Fitting a minibinder to the N-terminal domain of LTE1

How does a small protein cover a surface that is greasy in one place and charged right next door? Our site mixes helices bearing hydrophobic and basic side chains with loops offering acidic groups and exposed backbone. A binder has to displace water from this patchwork, and every polar group it buries needs a new partner.

The target is the N-terminal Ras-GEF domain of the guanine nucleotide exchange factor LTE1 from Candida glabrata, and our binder is a 90-residue minibinder. All structures and outcomes here come from computation rather than measurement.

The target sequence: NKNEVIQADIPSIIVHLSSPVDSVDYKGFSDFFLFYRNFLTPAELYDYLILRFKWCMREIESYQHQRSGDNQLRIGKVALIRTFVLLRHGILNHFADDFLLNENLRLRLISFFNEDIKSDMKVIVSCLISLKKAWL

The starting binder: MSELAERIYQRYADDPDLDAIQINGGSGVILMPKSDDKPPSLLEIHEKDSGEFLVLRYNVDNGEDIDLHSSTPDKDEVVRLAEEAAEEFR

This is the structural model for those sequences.
């Protein structure tokens, strides 16, 4: 019952695909990107992905300064990496379909990359610079 | 619960240059660099119901989604892949 699951559980699907506690569901990943446009606009998808990424960054920052938070920090880093992989996949593999003719979405992501990623996450910034280069 | 995944977790849990995390209730393990000056990367090892091991490597810096994918019953190969990733992550 694919349509029922997607309609009811879109934020849950993104949490599942970026889960820090489960093995990666690479078939679900691939199927989601093939079929999501039946149920979401690209703008909606990337709004959810940006929100998930920001949540991961806040979790990492929250536990980075706590002595007892090492496990939560590790969990946050896994979720961040997996969310980044989802974002990169969409940008690199679906550019023509989702971004080429959608200036507002391109500007939304450029704003996110430039303004919402903190400079003290230098490794993440380096990876995002690589994505921006491939974009151009 | 996977005996191999638990063994790999314990092997790296106290490594000063790595983070090791149990997943799937102990049937899997993730290794990552601890240092923030390396590209975000992880190695995931998961024992499937078949008894084979899925080994996945994410390398965020090279523009690929997943660099390495292996499905193998060979425990010695899984241990070798874990140490290979650990050396790169340190």
């Amino acid at each position: 019952n694919k349509n029922e699951v997607i309609q009811a559980d879109i934020p849950s699907i993104i949490v599942h695909l970026s889960s820090p506690v489960d093995s990666v569901d690479y078939k679900g990943f691939s199927d989601f990107f093939l079929f999501y446009r039946n149920f979401l606009t690209p703008a909606e998808l990337y709004d959810y992905l940006i929100l998930r990424f920001k949540w991961c960054m806040r979790e990492i920052e929250s536990y980075q300064h706590q002595r007892s938070g090492d496990n939560q920090l590790r969990i946050g880093k896994v979720a961040l990496i997996r969310t980044f992989v989802l974002l990169r996949h969409g940008i690199l593999n679906h550019f023509a379909d989702d971004f080429l003719l959608n200036e507002n979405l391109r500007l939304r992501l450029i704003s996110f990359f430039n303004e919402d990623i903190k400079s003290d996450m230098k490794v993440i910034v380096s990876c995002l610079i690589s994505l921006k280069k491939a974009w151009l | 619960m996977s005996e191999l995944a638990e063994r790999i977790y314990q092997r790296y849990a106290d490594d000063p240059d790595l983070d090791a995390i149990q997943i799937n209730g102990g049937s899997g393990v993730i290794l990552m660099p601890k240092s923030d000056d390396k590209p975000p990367s992880l190695l995931e090892i998961h024992e499937k119901d078949s008894g084979e091991f899925l080994v996945l490597r994410y390398n965020v810096d090279n523009g690929e989604d997943i660099d390495l994918h292996s499905s193998t019953p060979d425990k010695d190969e899984v241990v070798r892949l874990a140490e290979e990733a650990a050396e790169e992550f340190r």

Each variant makes one replacement in the binder and is compared with the baseline, the best design so far.

We begin with Asp19Ala, on the binder's first strand, where the aspartate lies against target Arg74 and forms a salt bridge with it. This variant is predicted to roughly match the baseline in binding the target. Alanine still touches Arg74 without the charge pairing, which suggests that the salt bridge adds little. We keep Asp19.

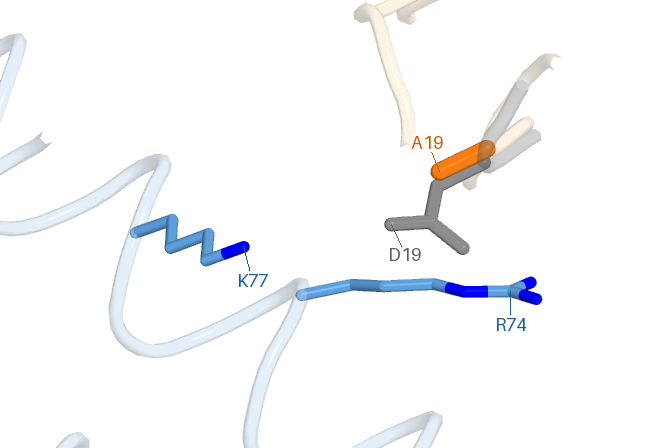
Asp19Ala, with the old side chain in gray, the new one in orange, and target Arg74 and Lys77 in blue. The close-ups each come from a single predicted structure, whose polar contacts are dashed; the discussion ignores those that don't recur across predictions.

Tyr58Phe removes the hydroxyl from a fourth-strand ring that rests on target Val24 and Val85. The computed consequence for complex formation is a gain. Phenylalanine keeps Val85 and leaves Val24, while binder Pro40 reaches target Ser126 and the backbone of binder Val60 hydrogen-bonds to target Ser130. Plausibly, the hydroxyl is costly to bury among valines. Phe58 joins the baseline.

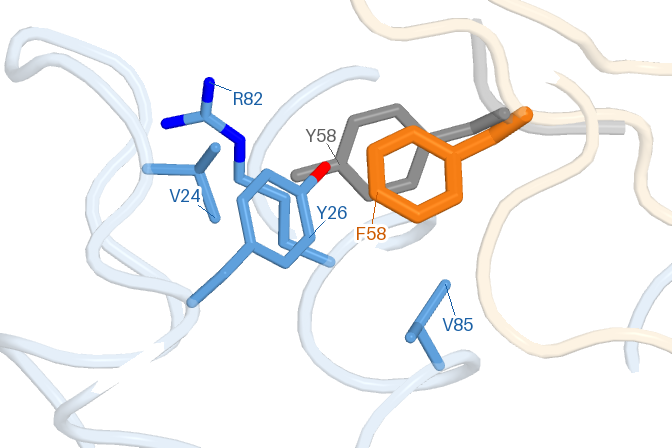
Tyr58Phe beside target Val24, Tyr26, Arg82 and Val85.

Glu64Trp changes a loop residue whose backbone hydrogen-bonds to target Arg88. In the model, it renders the binder less sticky toward the target. Tryptophan spreads over target Val24, Tyr26, Phe29, Val85 and His89, but the Arg88 bond goes. On the binder's third strand, Leu42 leaves target Ile81, Glu44 stops nestling against target Val24, and His46 loses its hydrogen bond to target Ser23. The bulky ring seems to win its contacts at that strand's expense, so Glu64 stays.

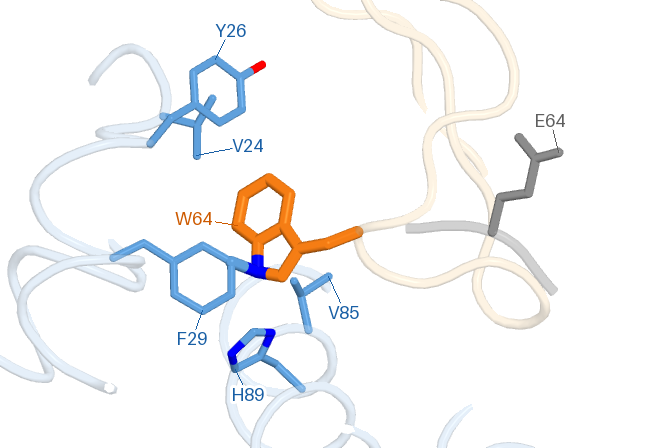
Glu64Trp with target Val24, Tyr26, Phe29, Val85 and His89, the old binder overlaid on the new pose.

Asn62Ala trims a loop residue that has no consistent contact with the target. We expect this binder to bind about as well as the baseline. The alanine's backbone hydrogen-bonds to target Arg88, while packing is lost between binder Ile23 and target Asp22, and between binder Glu44 and target Val24. These shifts may cancel, and we retain Asn62.

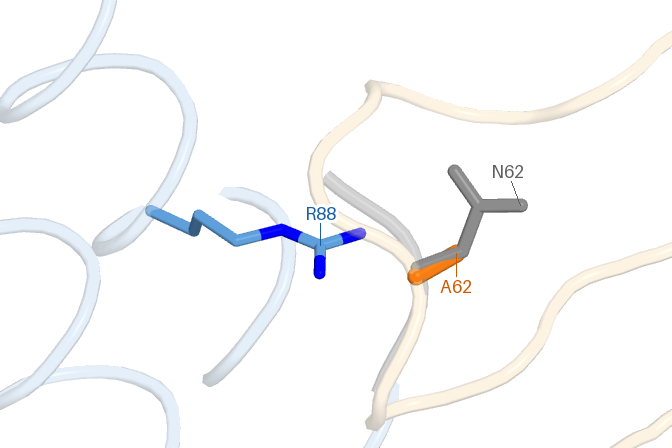
Asn62Ala next to target Arg88.

Ile23Arg replaces a first-strand side chain lying along the target loop at Val21, Asp22 and Ser23. For complex formation, the prediction is a large loss. No reliable bound arrangement emerges, so we have no new contacts to read. Despite the acidic Asp22 nearby, a long, charged arginine probably cannot reproduce isoleucine's compact fit. Ile23 remains.

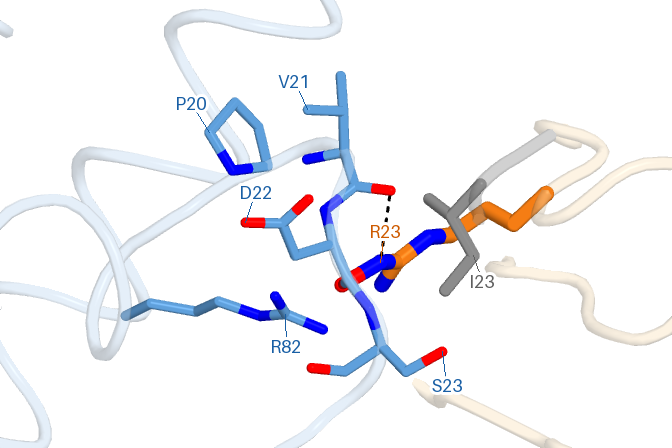
Ile23Arg with target Pro20, Val21, Asp22, Ser23 and Arg82.

Asp65Tyr alters a loop residue that, in the current baseline, hydrogen-bonds to target His89 and Asn93. The replacement is predicted to make the binder stickier toward the target. Tyrosine gives up those bonds, settles on target Val24, Tyr26 and Val85, and hydrogen-bonds to Tyr26 through its backbone. Binder Asp36 also engages the target loop from Met121 to Val123, although binder Glu44 loses its packing against Val24. An aromatic ring likely suits this largely nonpolar patch, and we carry Tyr65 forward.

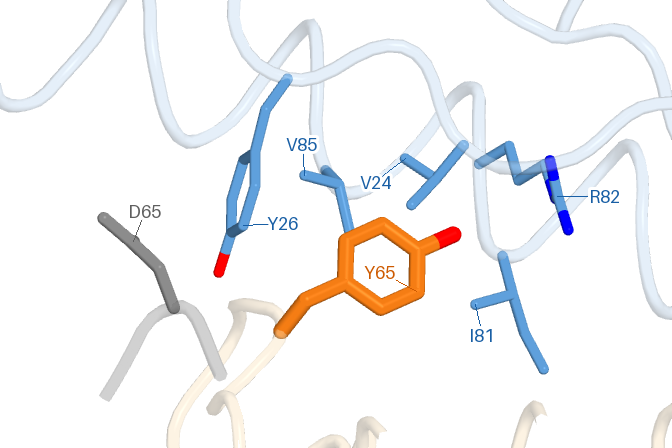
Asp65Tyr with target Val24, Tyr26, Ile81, Arg82 and Val85, the old binder overlaid on the new pose.

Glu44Asp shortens a third-strand side chain that forms a salt bridge with target Arg82 and a hydrogen bond to the backbone of target Val24. In predicted binding, this variant falls far below the baseline. The model cannot place it with confidence. Since the charge is unchanged, reach is the likely problem: one methylene shorter, the carboxylate may miss its partners. We keep Glu44.

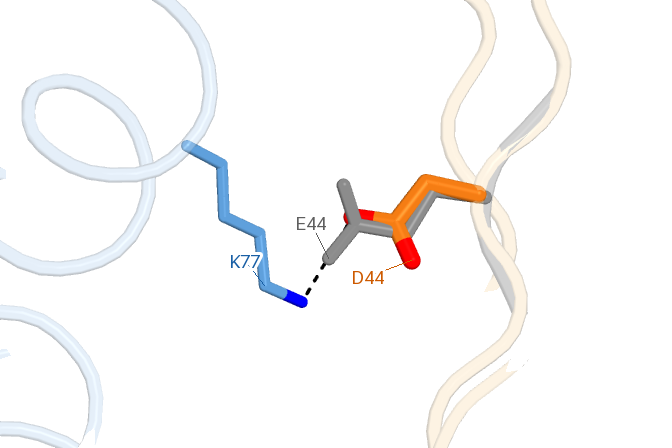
Glu44Asp with target Lys77, the old binder overlaid on the new pose.

Asp36Gln changes the loop residue that now touches target Met121 and Lys122 and hydrogen-bonds to the backbone of target Lys122 and Val123. The computed effect on complex formation is essentially no difference. Glutamine only grazes target Gln64, Asp120 and Lys122, and binder Tyr65 loses some packing. In exchange, binder Met32 meets target Arg74 and binder Glu44 hydrogen-bonds to target Ser23. The loop contacts appear dispensable or easily offset. Asp36 stays.

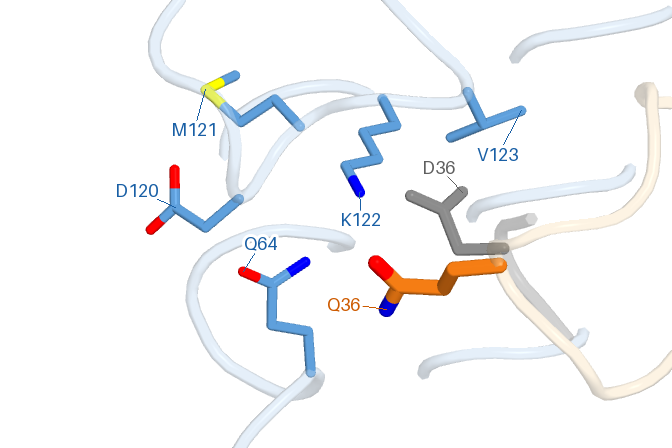
Asp36Gln near target Gln64, Asp120, Met121, Lys122 and Val123.

Glu44Lys reverses the charge that faces target Arg82 and the backbone of target Val24. As modelled, it leaves the binder far less sticky, with no trustworthy bound structure. Lysine cannot accept the backbone hydrogen bond and would probably repel Arg82. Taken with the aspartate result, this suggests that the position needs both negative charge and length, so glutamate remains.

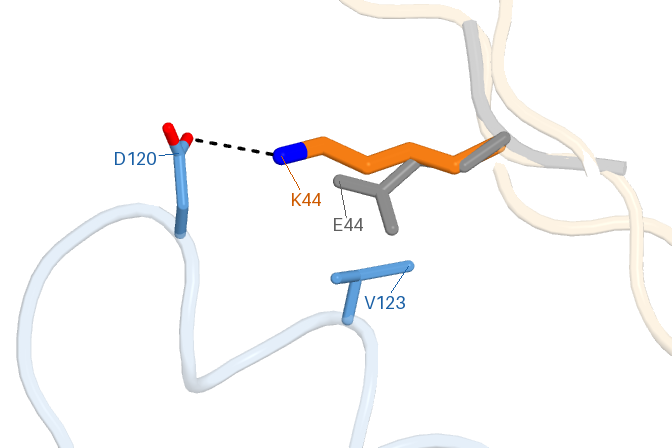
Glu44Lys with target Asp120 and Val123, the old binder overlaid on the new pose.

Asp19Arg returns us to the aspartate paired with target Arg74. The resulting binder is predicted to underperform the baseline by a wide margin, and its placement on the target is uncertain. Because alanine is tolerated here in the starting design, the missing salt bridge is an unlikely explanation. More likely, a bulky positive group is unwelcome near target Arg74 and Lys77. We retain Asp19.

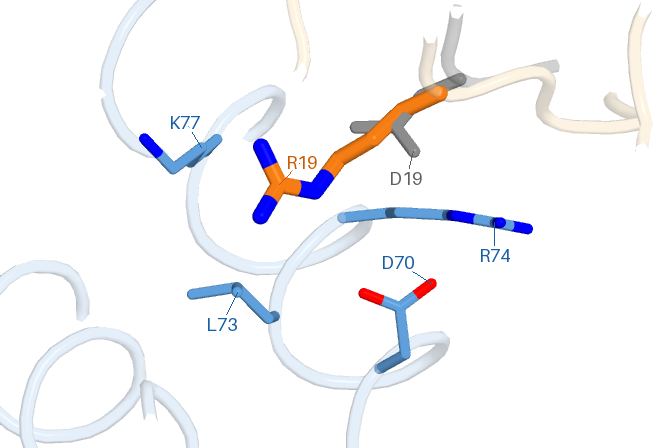
Asp19Arg beside target Asp70, Leu73, Arg74 and Lys77.

Ile21Lys replaces another first-strand residue resting against target Arg74. The modelled consequence for the complex is a large loss. There is no dependable structure to inspect, but lysine removes a branched hydrocarbon surface and brings positive charge toward an arginine, and either could be responsible. Ile21 stays.

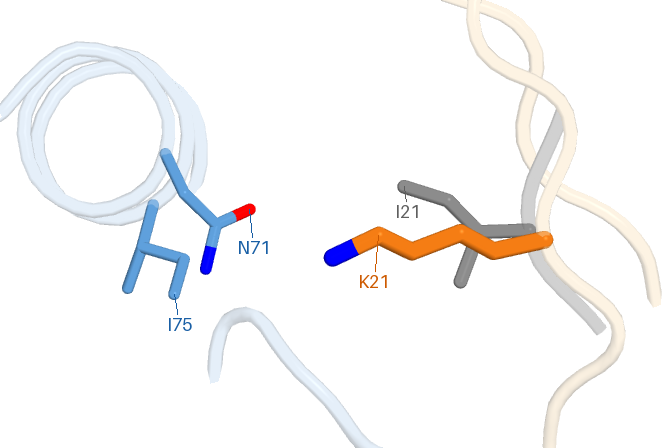
Ile21Lys with target Asn71 and Ile75, the old binder overlaid on the new pose.

Ile30Gln takes us to the second strand, where isoleucine sits against target Val78. By prediction, it makes the binder much less sticky toward the target. No convincing complex emerges. A valine side chain offers an amide no hydrogen bonds, so glutamine would presumably shed water with nothing in return. We keep Ile30.

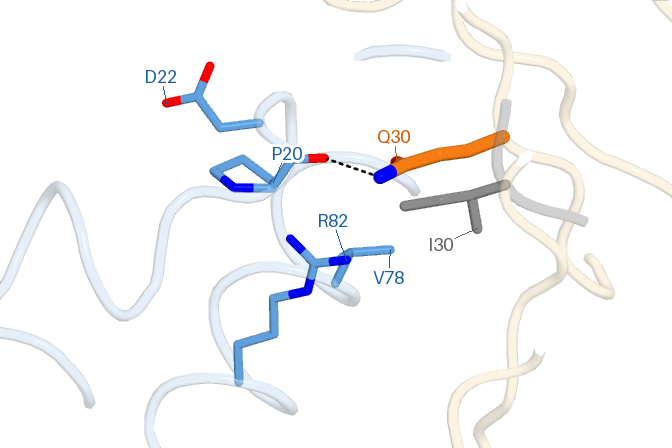
Ile30Gln among target Pro20, Asp22, Val78 and Arg82.

Asn24Tyr changes a loop residue that pairs backbone to backbone with target Val21, touches target Asp22 and Ser23, and hydrogen-bonds to that serine's backbone and side chain. This variant is expected to bind far more weakly than the baseline. Its bound position is unresolved, but a large ring probably cannot preserve asparagine's close polar fit to the loop. Asn24 remains.

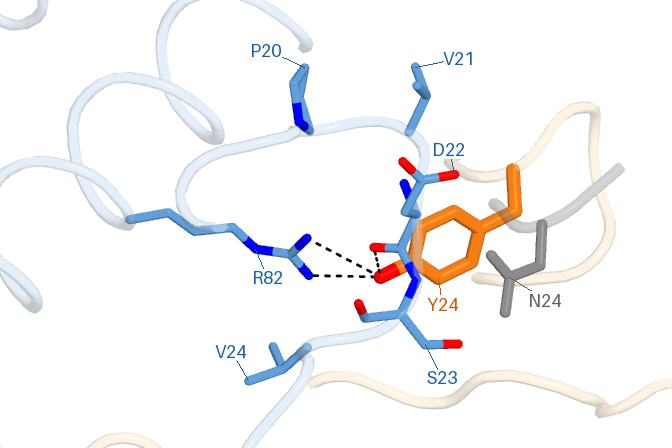
Asn24Tyr with the target loop from Pro20 to Val24 and target Arg82.

Ala20Gln lengthens a first-strand residue that only brushes target Arg74. For complex formation, the computed result is a gain. Glutamine also hardly reaches Arg74, so its own contacts do not explain this. Nearby, binder Ile21 adds target Ile75 and Val78, and binder Met32 shifts from target Lys77 to Arg74, while binder His46 loses its hydrogen bond to target Ser23. The benefit may be indirect, through better seating against the helix. Gln20 enters the baseline.

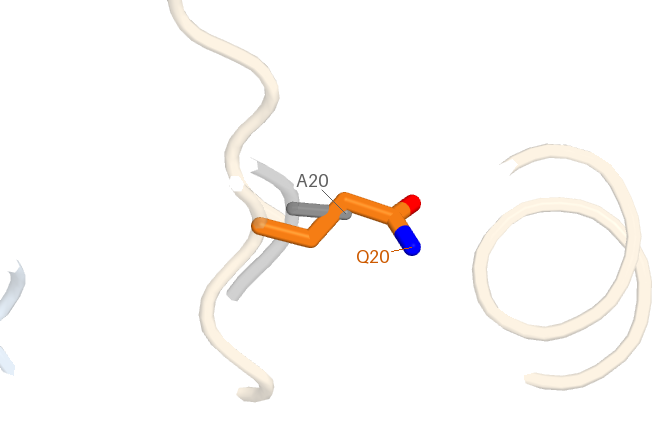
Ala20Gln, with no target residue close enough to be drawn.

Ile21Leu moves the branch point of a side chain now touching target Arg74, Ile75 and Val78. In the prediction, it renders the binder less sticky. Leucine keeps Ile75 and Val78 but trades Arg74 for target Pro20. Among other shifts, binder Asp36 gains a salt bridge with target Lys77 while losing its hold on target Met121 and the Lys122 backbone. Shape therefore seems to matter here as well as hydrophobicity, and we keep isoleucine.

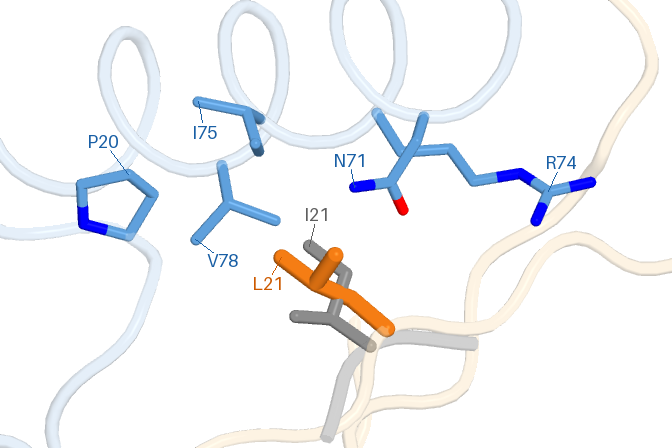
Ile21Leu with target Pro20, Asn71, Arg74, Ile75 and Val78.

The best design overall carries Tyr58Phe, Asp65Tyr and Ala20Gln. It is predicted to bind far better than the starting binder, and its interface is modelled with confidence.

Its sequence: MSELAERIYQRYADDPDLDQIQINGGSGVILMPKSDDKPPSLLEIHEKDSGEFLVLRFNVDNGEYIDLHSSTPDKDEVVRLAEEAAEEFR

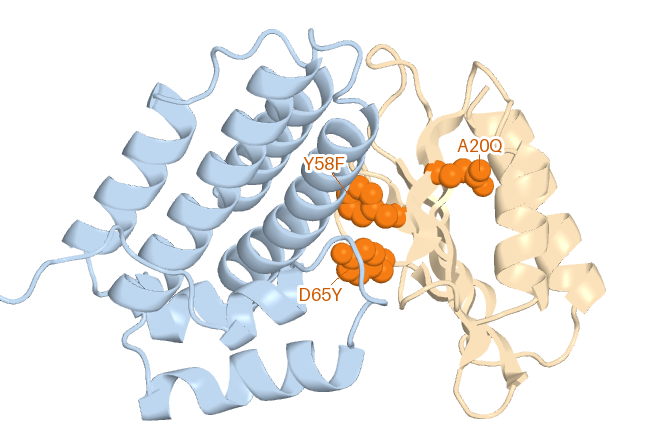
The whole final complex, with the target in pale blue, the binder in pale orange, and side chains that differ from the start as orange spheres.

So what does this target want? The predictions favor precisely sized polar groups against the target loop from Val21 to Val24. Binder position 24 suits asparagine, and position 44 needs glutamate's charge and reach to span the loop backbone and target Arg82.

Around those anchors, they favor nonpolar packing. Isoleucines at binder positions 21 and 30 cover the helix around target Val78, and another at 23 lies along the loop. Phenylalanine at 58 meets target Ile81, Phe84 and Val85 in the final model, and tyrosine at 65 covers target Val24, Tyr26 and Val85 while hydrogen-bonding to Arg82. Glutamine at binder position 20 helps, apparently indirectly, whereas positions 19, 36 and 62 tolerate the neutral replacements tried.

The predictions disfavor positive charge at binder positions 19, 21, 23 and 44, a polar amide at 30, and bulky rings at 24 and 64. They also warn us against assuming that a conservative replacement is harmless: aspartate at 44 and leucine at 21 preserve the chemistry but change the geometry, and predicted binding falls with each, steeply for the aspartate.